Scientist: The target is the phosphonate C-P lyase system protein PhnH from Hyphomicrobiales: MTADLVPPAFRDPVHDSQSAFRRLLRALSRPGTPVSLPGPAQPPAPMGGPLAAIALTLADTDCPIWLDGALSTEPVRRYLHFHTNAPQVADTKAAAIALIGDAGRLAPIGGFHPGEAAYPDRSTTLVLQVPALTGGPTVRLCGPGIETTASFAPRGLPDWFWAAWRENAARYPLGVDIFLTDDRDVVGLPRSTKVEAP

The starting binder is a nanobody: QVQLQESGGGLVQPGGSLRLSCAASGDLDAISSMGWYRQSPGKQRELVATIGNDGSTKHVYSVKGRFTISRENAKNAWYLQMNSLKPEDTGVYYCHALLYLRPSSWGQGTQVTVSS

A model of the two together, with the target as the first chain:
Amino acid sequence: MTADLVPPAFRDPVHDSQSAFRRLLRALSRPGTPVSLPGPAQPPAPMGGPLAAIALTLADTDCPIWLDGALSTEPVRRYLHFHTNAPQVADTKAAAIALIGDAGRLAPIGGFHPGEAAYPDRSTTLVLQVPALTGGPTVRLCGPGIETTASFAPRGLPDWFWAAWRENAARYPLGVDIFLTDDRDVVGLPRSTKVEAP
Amino acid sequence: QVQLQESGGGLVQPGGSLRLSCAASGDLDAISSMGWYRQSPGKQRELVATIGNDGSTKHVYSVKGRFTISRENAKNAWYLQMNSLKPEDTGVYYCHALLYLRPSSWGQGTQVTVSS
């Protein structure tokens, strides 16, 4: 497989990766607040720009990637292999990063790696591509990086998502961290973020 | 890039008390939580206590009621107050910072010896 058959990654890989990394940190430090995240020009469908940007920024040879059914296609696998050389794994517990192209078919959060007592940083980071970060059912978020509460209303999450997130947050300092993306922006949900009960 | 420096270790008799300190510098906004771990001779490093950015704490069963983790925001410092010390508490105590998107940062450790 030649480079001419694989869509390009970042236009300026060093500077664009550094910029994306800082934007991801901002998203995690200010949970629920959208942050613009420019991606590569034409990632293979169904990858959106922000999801591709996260993968290109965070994944490398030491970072096993799990792909959901929507993203586990030959063009996407080839793209990630060519640009990141990250191992692609079938076991959700082995994933350092999980890329979810269809948030409506999200595998249970508890099936990913929550970290270990001695190494809580060894958890899976989930990246959930949603149809929109606004216009869905509203939840209230609180915790570090949120002054009082923040409203968040993503579309396309399964009905069980917020109940599972409350269980994840209760495992602190263990648990997974999540990025939600649409076609432009990213929102961070670090494991420390709490969602208020309905 | 968070740097951690522990202090406050030493030799103490059983039943005594000791206060460990951890000073943090660098990119402190990257810190998700702080903790104390210990490594006894011949054993693996184990969690002792954690404190989140919201001030919530967790302590492992073996130290609950005897040890207290706390923070002093003005000094970017974290503490482990250790009371009612036992010989099995002997070990090297490490300050630990859980960081967003990065591997954890560890201090170099401070020795605590509980012996008559």

Where does it sit?

Colleague: Across a hydrophobic patch formed by the target's helical F21, L24, L25 and L28 and strand residue F179, and over loops carrying P120, D121, P144, Y172 and K194. Numbering is sequential along each chain, with no antibody scheme. Mutated positions are the binder's, and the residues they touch are the target's. All structures and binding effects here are computed, not measured, and may be mistaken.

Scientist: The first candidate has S to D at position 56 in CDR2 and L to M at position 101 in CDR3. S56 has no lasting contact, while L101 sits in the hydrophobic patch. Is the pair deleterious to binding?

Colleague: No, it is predicted to be advantageous, and becomes the incumbent, the design to beat. M101 also reaches the target's L58, and D56 brushes K194, though some contacts with Y172 and P173 go. Flexible reach or charge attraction could explain the gain.

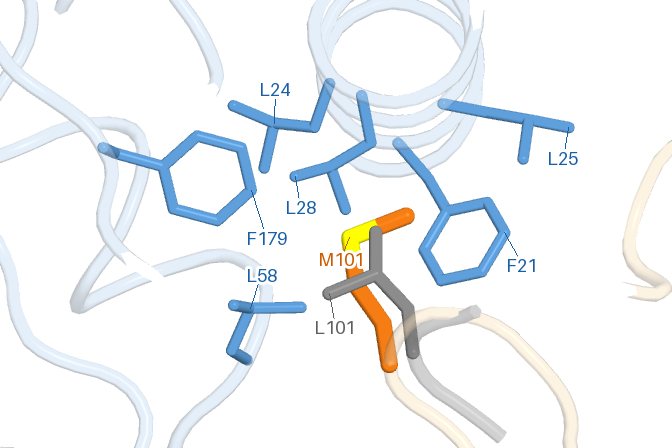
L to M at position 101 amid F21, L24, L25, L28, L58 and F179, with the old side chain gray, the new orange and the target blue. The close-ups each come from a single predicted structure, whose polar contacts are dashed; only those that persist from model to model count as bonds in the text.

Scientist: Next come D to T at position 54 and Y to R at position 100. D54 rests against P144, and Y100 against L25 and L28. Would you expect these to destabilise the complex?

Colleague: Yes, it is likely destabilised severely, and no reliable binding arrangement emerges. Arginine's charge probably suits those leucines poorly, though losing D54 may also matter.

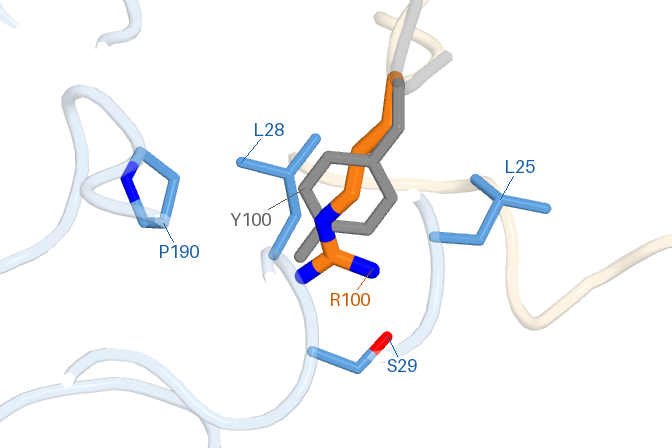
Y to R at position 100, with the target's L25, L28, S29 and P190.

Scientist: Suppose M to V at position 101 and R to I at position 102 were present. M101 occupies the patch and R102 lies against F21. Would the binder be poorer?

Colleague: Yes, far poorer in the prediction, which cannot place it with confidence. Valine may be too short for the patch, and isoleucine lacks arginine's reach and charge.

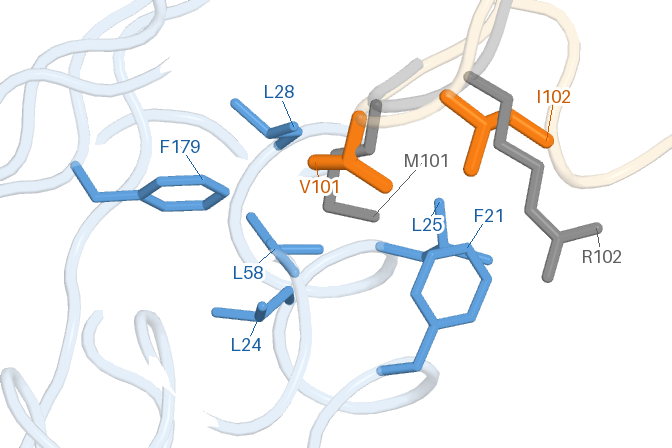
M to V at position 101 and R to I at position 102, with the patch around F21, L28 and F179.

Scientist: Take D to E at position 27 in CDR1 and L to T at position 98 in CDR3. D27 makes no regular contact, and L98 leans on P120 and D121. Are these deleterious?

Colleague: Yes, they are predicted to be deleterious. E27 stays unengaged, T98 only grazes P120, and the binder's S33 loses its hydrogen bond to Y172. Small, polar threonine probably covers that loop less well.

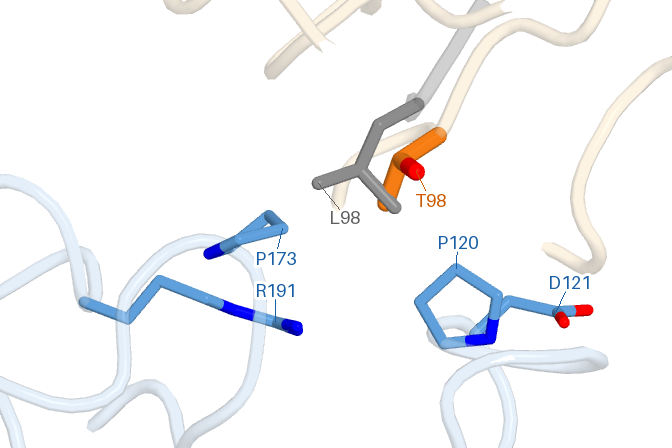
L to T at position 98, near the target's P120, D121, P173 and R191.

Scientist: What about G to L at position 52 in CDR2, with M to L at position 101? G52 has no consistent partner, and M101 spans the patch. Would you expect destabilisation?

Colleague: No, the complex is likely stabilised greatly, and this becomes the incumbent. L52 nestles against P144, Y172 and S192, while L101 keeps the patch apart from L58. Leucine plausibly fills space that glycine leaves empty, although both mutations may contribute.

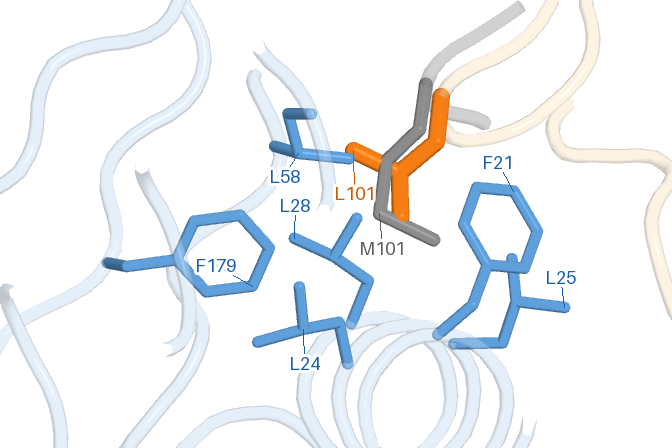
M to L at position 101, among the target's F21, L24, L25, L28, L58 and F179.

Scientist: Suppose we had N to I at position 53 and L to Y at position 101. N53 skims P144, and L101 is in the patch. Would binding be poorer?

Colleague: Yes, much poorer, as modelled. I53 sits closer against P144, but Y101 gives up its predecessor's partners for the target's L58 and T125. A rigid ring with a polar tip probably fits the patch badly.

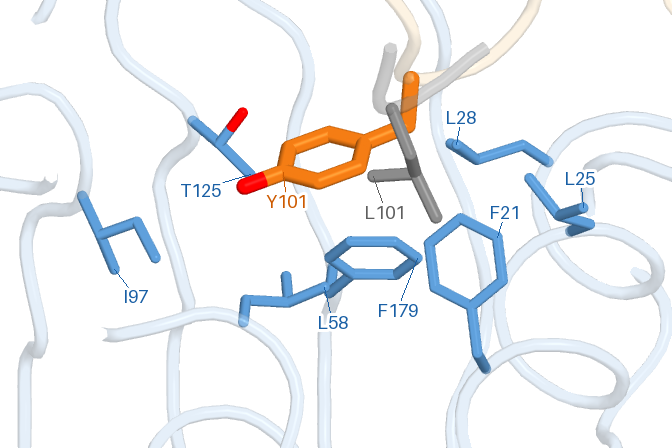
L to Y at position 101, with target residues including F21, L58, T125 and F179.

Scientist: Consider S to N at position 33 and S to R at position 104. S33 hydrogen bonds to Y172, and S104 to D121 through its backbone. Is this deleterious?

Colleague: Yes, it is predicted to be strongly deleterious, with no dependable placement of the binder. Arginine might seem a natural partner for D121, but either larger side chain could crowd a close polar contact.

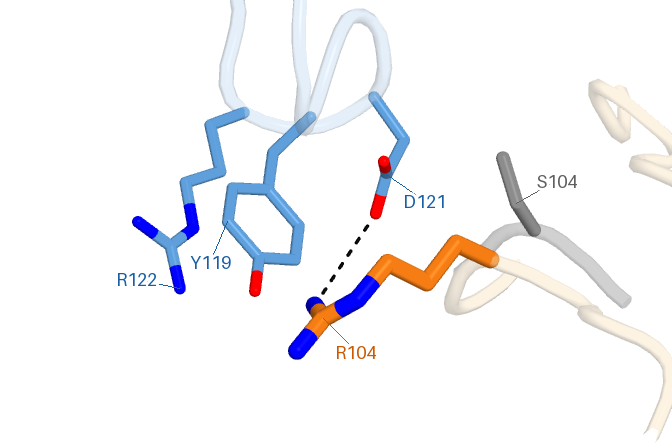
S to R at position 104, beside the target's Y119, D121 and R122.

Scientist: Now A to L at position 30 and S to A at position 32, both in CDR1. A30 holds no contact, and S32 lightly meets Y172 and S192. Would these destabilise the complex?

Colleague: No, it is likely stabilised, and this candidate takes over as incumbent. L30 reaches F21 and L25, A32 just brushes Y172, and L101 picks up the target's L58. Wider coverage of the hydrophobic patch seems to outweigh a few contacts lost elsewhere.

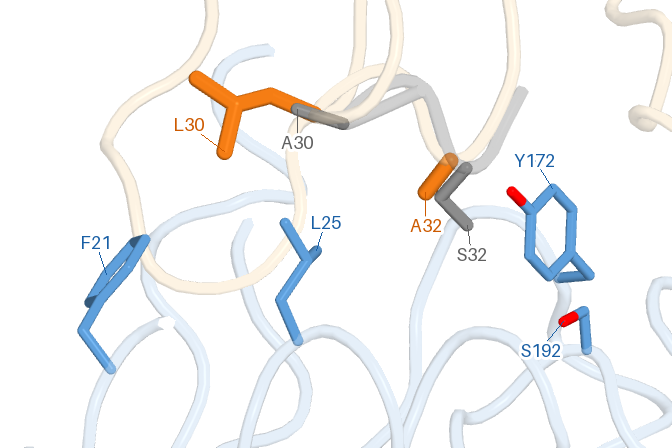
A to L at position 30 and S to A at position 32, with F21, L25, Y172 and S192.

Scientist: Suppose A to I at position 32 and D to L at position 54 were present. A32 brushes Y172, and D54 lies against P144. Would that make a poorer binder?

Colleague: Yes, a far poorer one is expected. I32 only grazes S192, and L54 only G145. The binder's D56 loses a salt bridge with K194, and its K58 a hydrogen bond to the Y172 backbone. Added bulk or the missing aspartate may unseat CDR2.

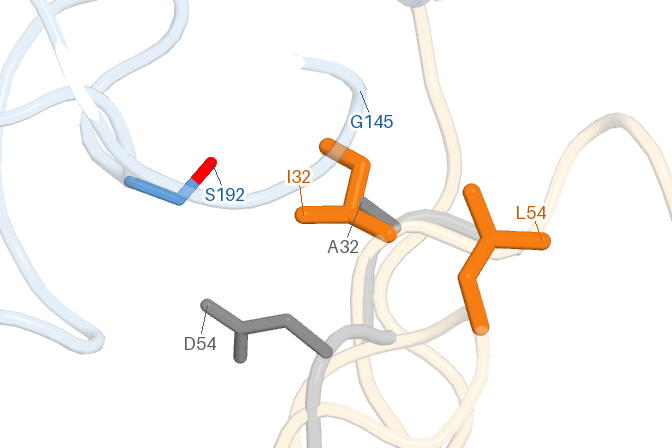
A to I at position 32 and D to L at position 54 near G145 and S192, with the old binder overlaid on the new pose.

Scientist: Then S to E at position 33 and N to E at position 53. S33 hydrogen bonds to Y172, and N53 skims P144. Are these deleterious?

Colleague: Yes, heavily so in the prediction. The glutamates keep the same contacts, so those don't explain it. Partly burying charge, near the binder's already acidic D54 and D56, might be costly.

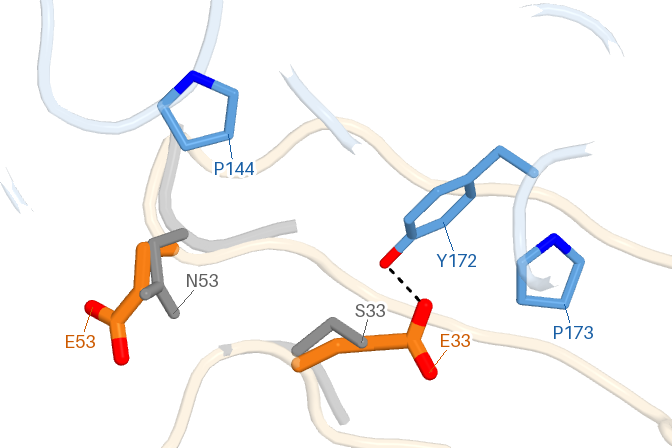
S to E at position 33 and N to E at position 53, with P144, Y172 and P173.

Scientist: How about L to V at position 30 and L to W at position 101? L30 covers F21 and L25, and L101 fills the patch. Would you expect a less stable complex?

Colleague: Yes, probably much less stable. W101 keeps leucine's partners, but V30 and the binder's R102 both lose F21. Valine may fall short, or tryptophan may crowd its neighbours.

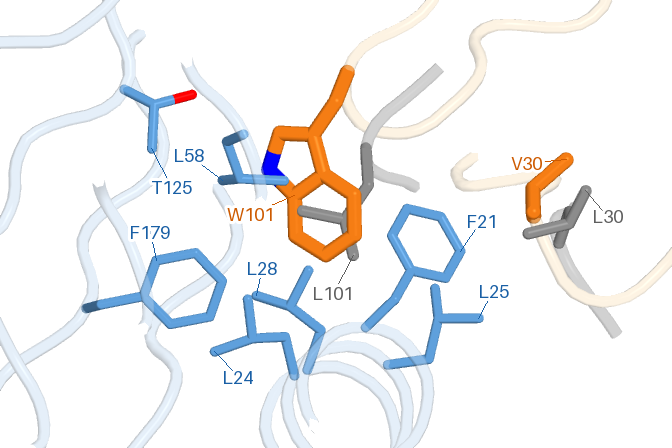
L to V at position 30 and L to W at position 101, with target residues including F21, L25 and F179.

Scientist: Suppose D to E at position 29 and L to I at position 101 were present. D29 just meets L25, and L101 fills the patch. Would the binder be poorer?

Colleague: No, it is modelled as about as good, so the incumbent stays. E29 forms a salt bridge with R22, and I101 keeps the patch except F179. Isoleucine seems an adequate substitute, though a gain and a loss could be cancelling.

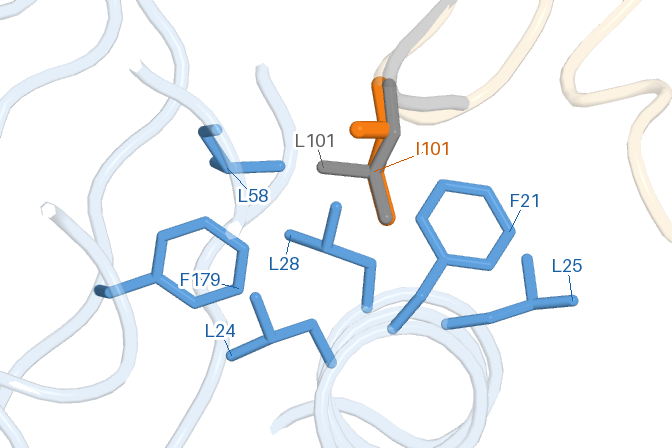
L to I at position 101, among the target's F21, L24, L25, L28, L58 and F179.

Scientist: Take T to E at position 50 and P to S at position 103. T50 rests against Y172, and P103 grazes D121. Are they deleterious?

Colleague: Yes, they are predicted to be very deleterious. E50 meets Y172 and P173, and S103 still grazes D121, but the binder's L30 and R102 leave F21. Charge against those rings may be unfavourable, or losing proline may loosen CDR3.

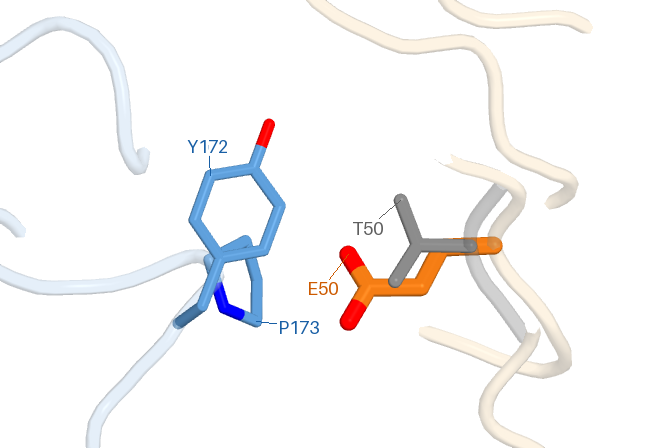
T to E at position 50, beside the target's Y172 and P173.

Scientist: And D to M at position 29 with L to M at position 98? D29 brushes L25, while L98 contacts P120, D121, Y172 and R191. Would these destabilise the complex?

Colleague: No, stability likely stays the same, and the incumbent remains. M29 settles against L25, and M98 retains only P120 and D121. Methionine probably supplies enough nonpolar bulk to cover that loop.

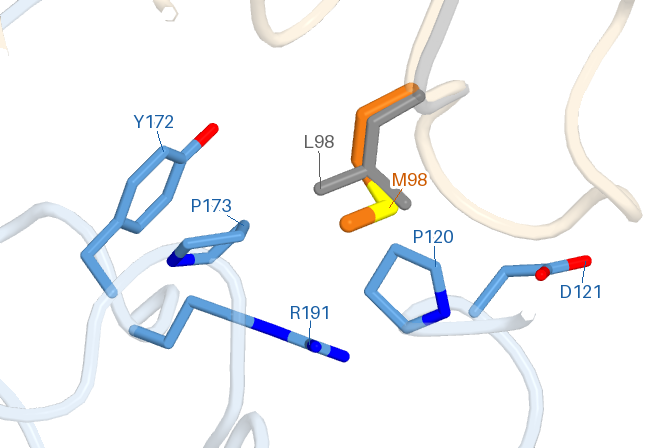
L to M at position 98, with the target's P120, D121, Y172, P173 and R191.

Scientist: Suppose we had N to L at position 53 and D to S at position 56. N53 skims P144, and D56 forms a salt bridge with K194. Would binding be poorer?

Colleague: No, it is expected to be about as good, leaving the incumbent in place. L53 still skims P144, and S56 lets go of K194. That bridge may be worth little, as is common where water competes.

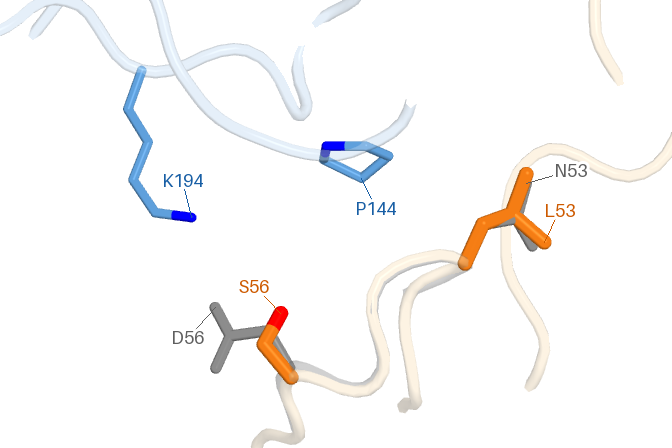
N to L at position 53 and D to S at position 56, with P144 and K194.

Scientist: Consider D to F at position 29 and D to R at position 54. D29 brushes L25, and D54 lies against P144. Is the pair deleterious?

Colleague: Yes, a large loss is predicted. F29 rests on L25, and R54 meets G143 instead of P144. Every candidate replacing D54 fares badly, which suggests that aspartate supports CDR2, although each carries another mutation.

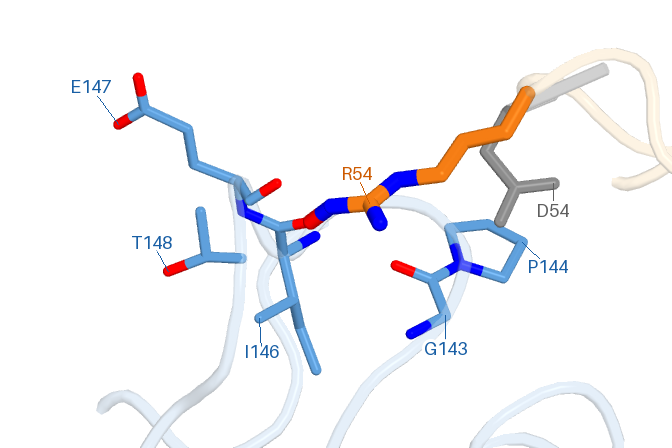
D to R at position 54, near the target's G143, P144, I146, E147 and T148.

Scientist: What of L to G at position 52 with D to S at position 56? L52 contacts P144, Y172 and S192, and D56 pairs with K194. Would you expect destabilisation?

Colleague: Yes, the complex is likely destabilised. Neither new residue keeps a contact. Since S56 is tolerated alongside L53, the missing leucine at position 52 is the likelier cause.

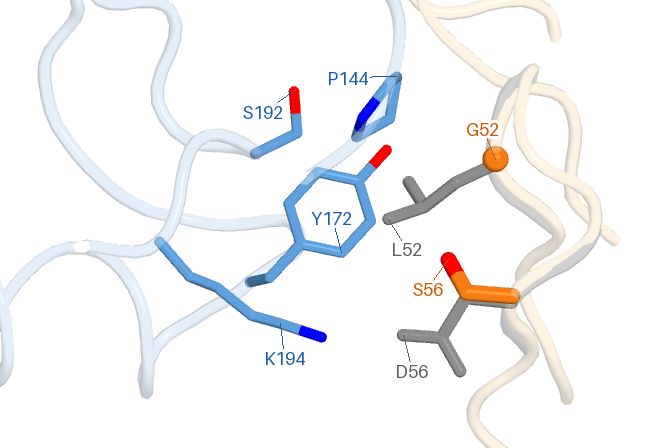
L to G at position 52 and D to S at position 56, with P144, Y172, S192 and K194.

Scientist: Which design is best overall?

Colleague: The incumbent carrying A to L at position 30, S to A at position 32, G to L at position 52 and S to D at position 56, with position 101 back to leucine. It has a confidently modelled interface and is predicted to bind far better than the start.

Its sequence is: QVQLQESGGGLVQPGGSLRLSCAASGDLDLIASMGWYRQSPGKQRELVATILNDGDTKHVYSVKGRFTISRENAKNAWYLQMNSLKPEDTGVYYCHALLYLRPSSWGQGTQVTVSS

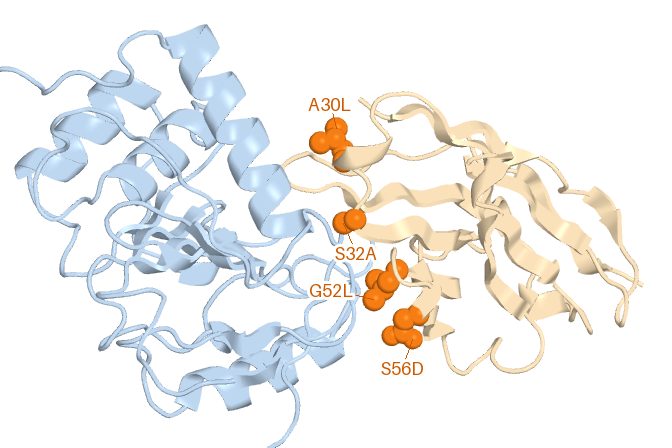
The whole final complex, with the target pale blue, the binder pale orange and side chains that differ from the start as orange spheres.

Scientist: So what does this target want from a binder?

Colleague: The predictions favour medium-sized nonpolar side chains: leucine at position 30 against F21 and L25, leucine at 52 between P144, Y172 and S192, leucine or methionine at 98 over P120, and leucine, methionine or isoleucine at 101 in the patch. They also favour keeping the binder's Y100 and R102 beside that patch, its small S33 and S104 for hydrogen bonds to Y172 and D121, and its D54. Salt bridges from positions 29 and 56 look optional.

The mutations come in pairs, so individual blame is uncertain. Still, the predictions argue against aromatics or valine at 101, shrinking 30, 52 or 98, bulk at 32 or 104, and new charges at 33, 50 or 100.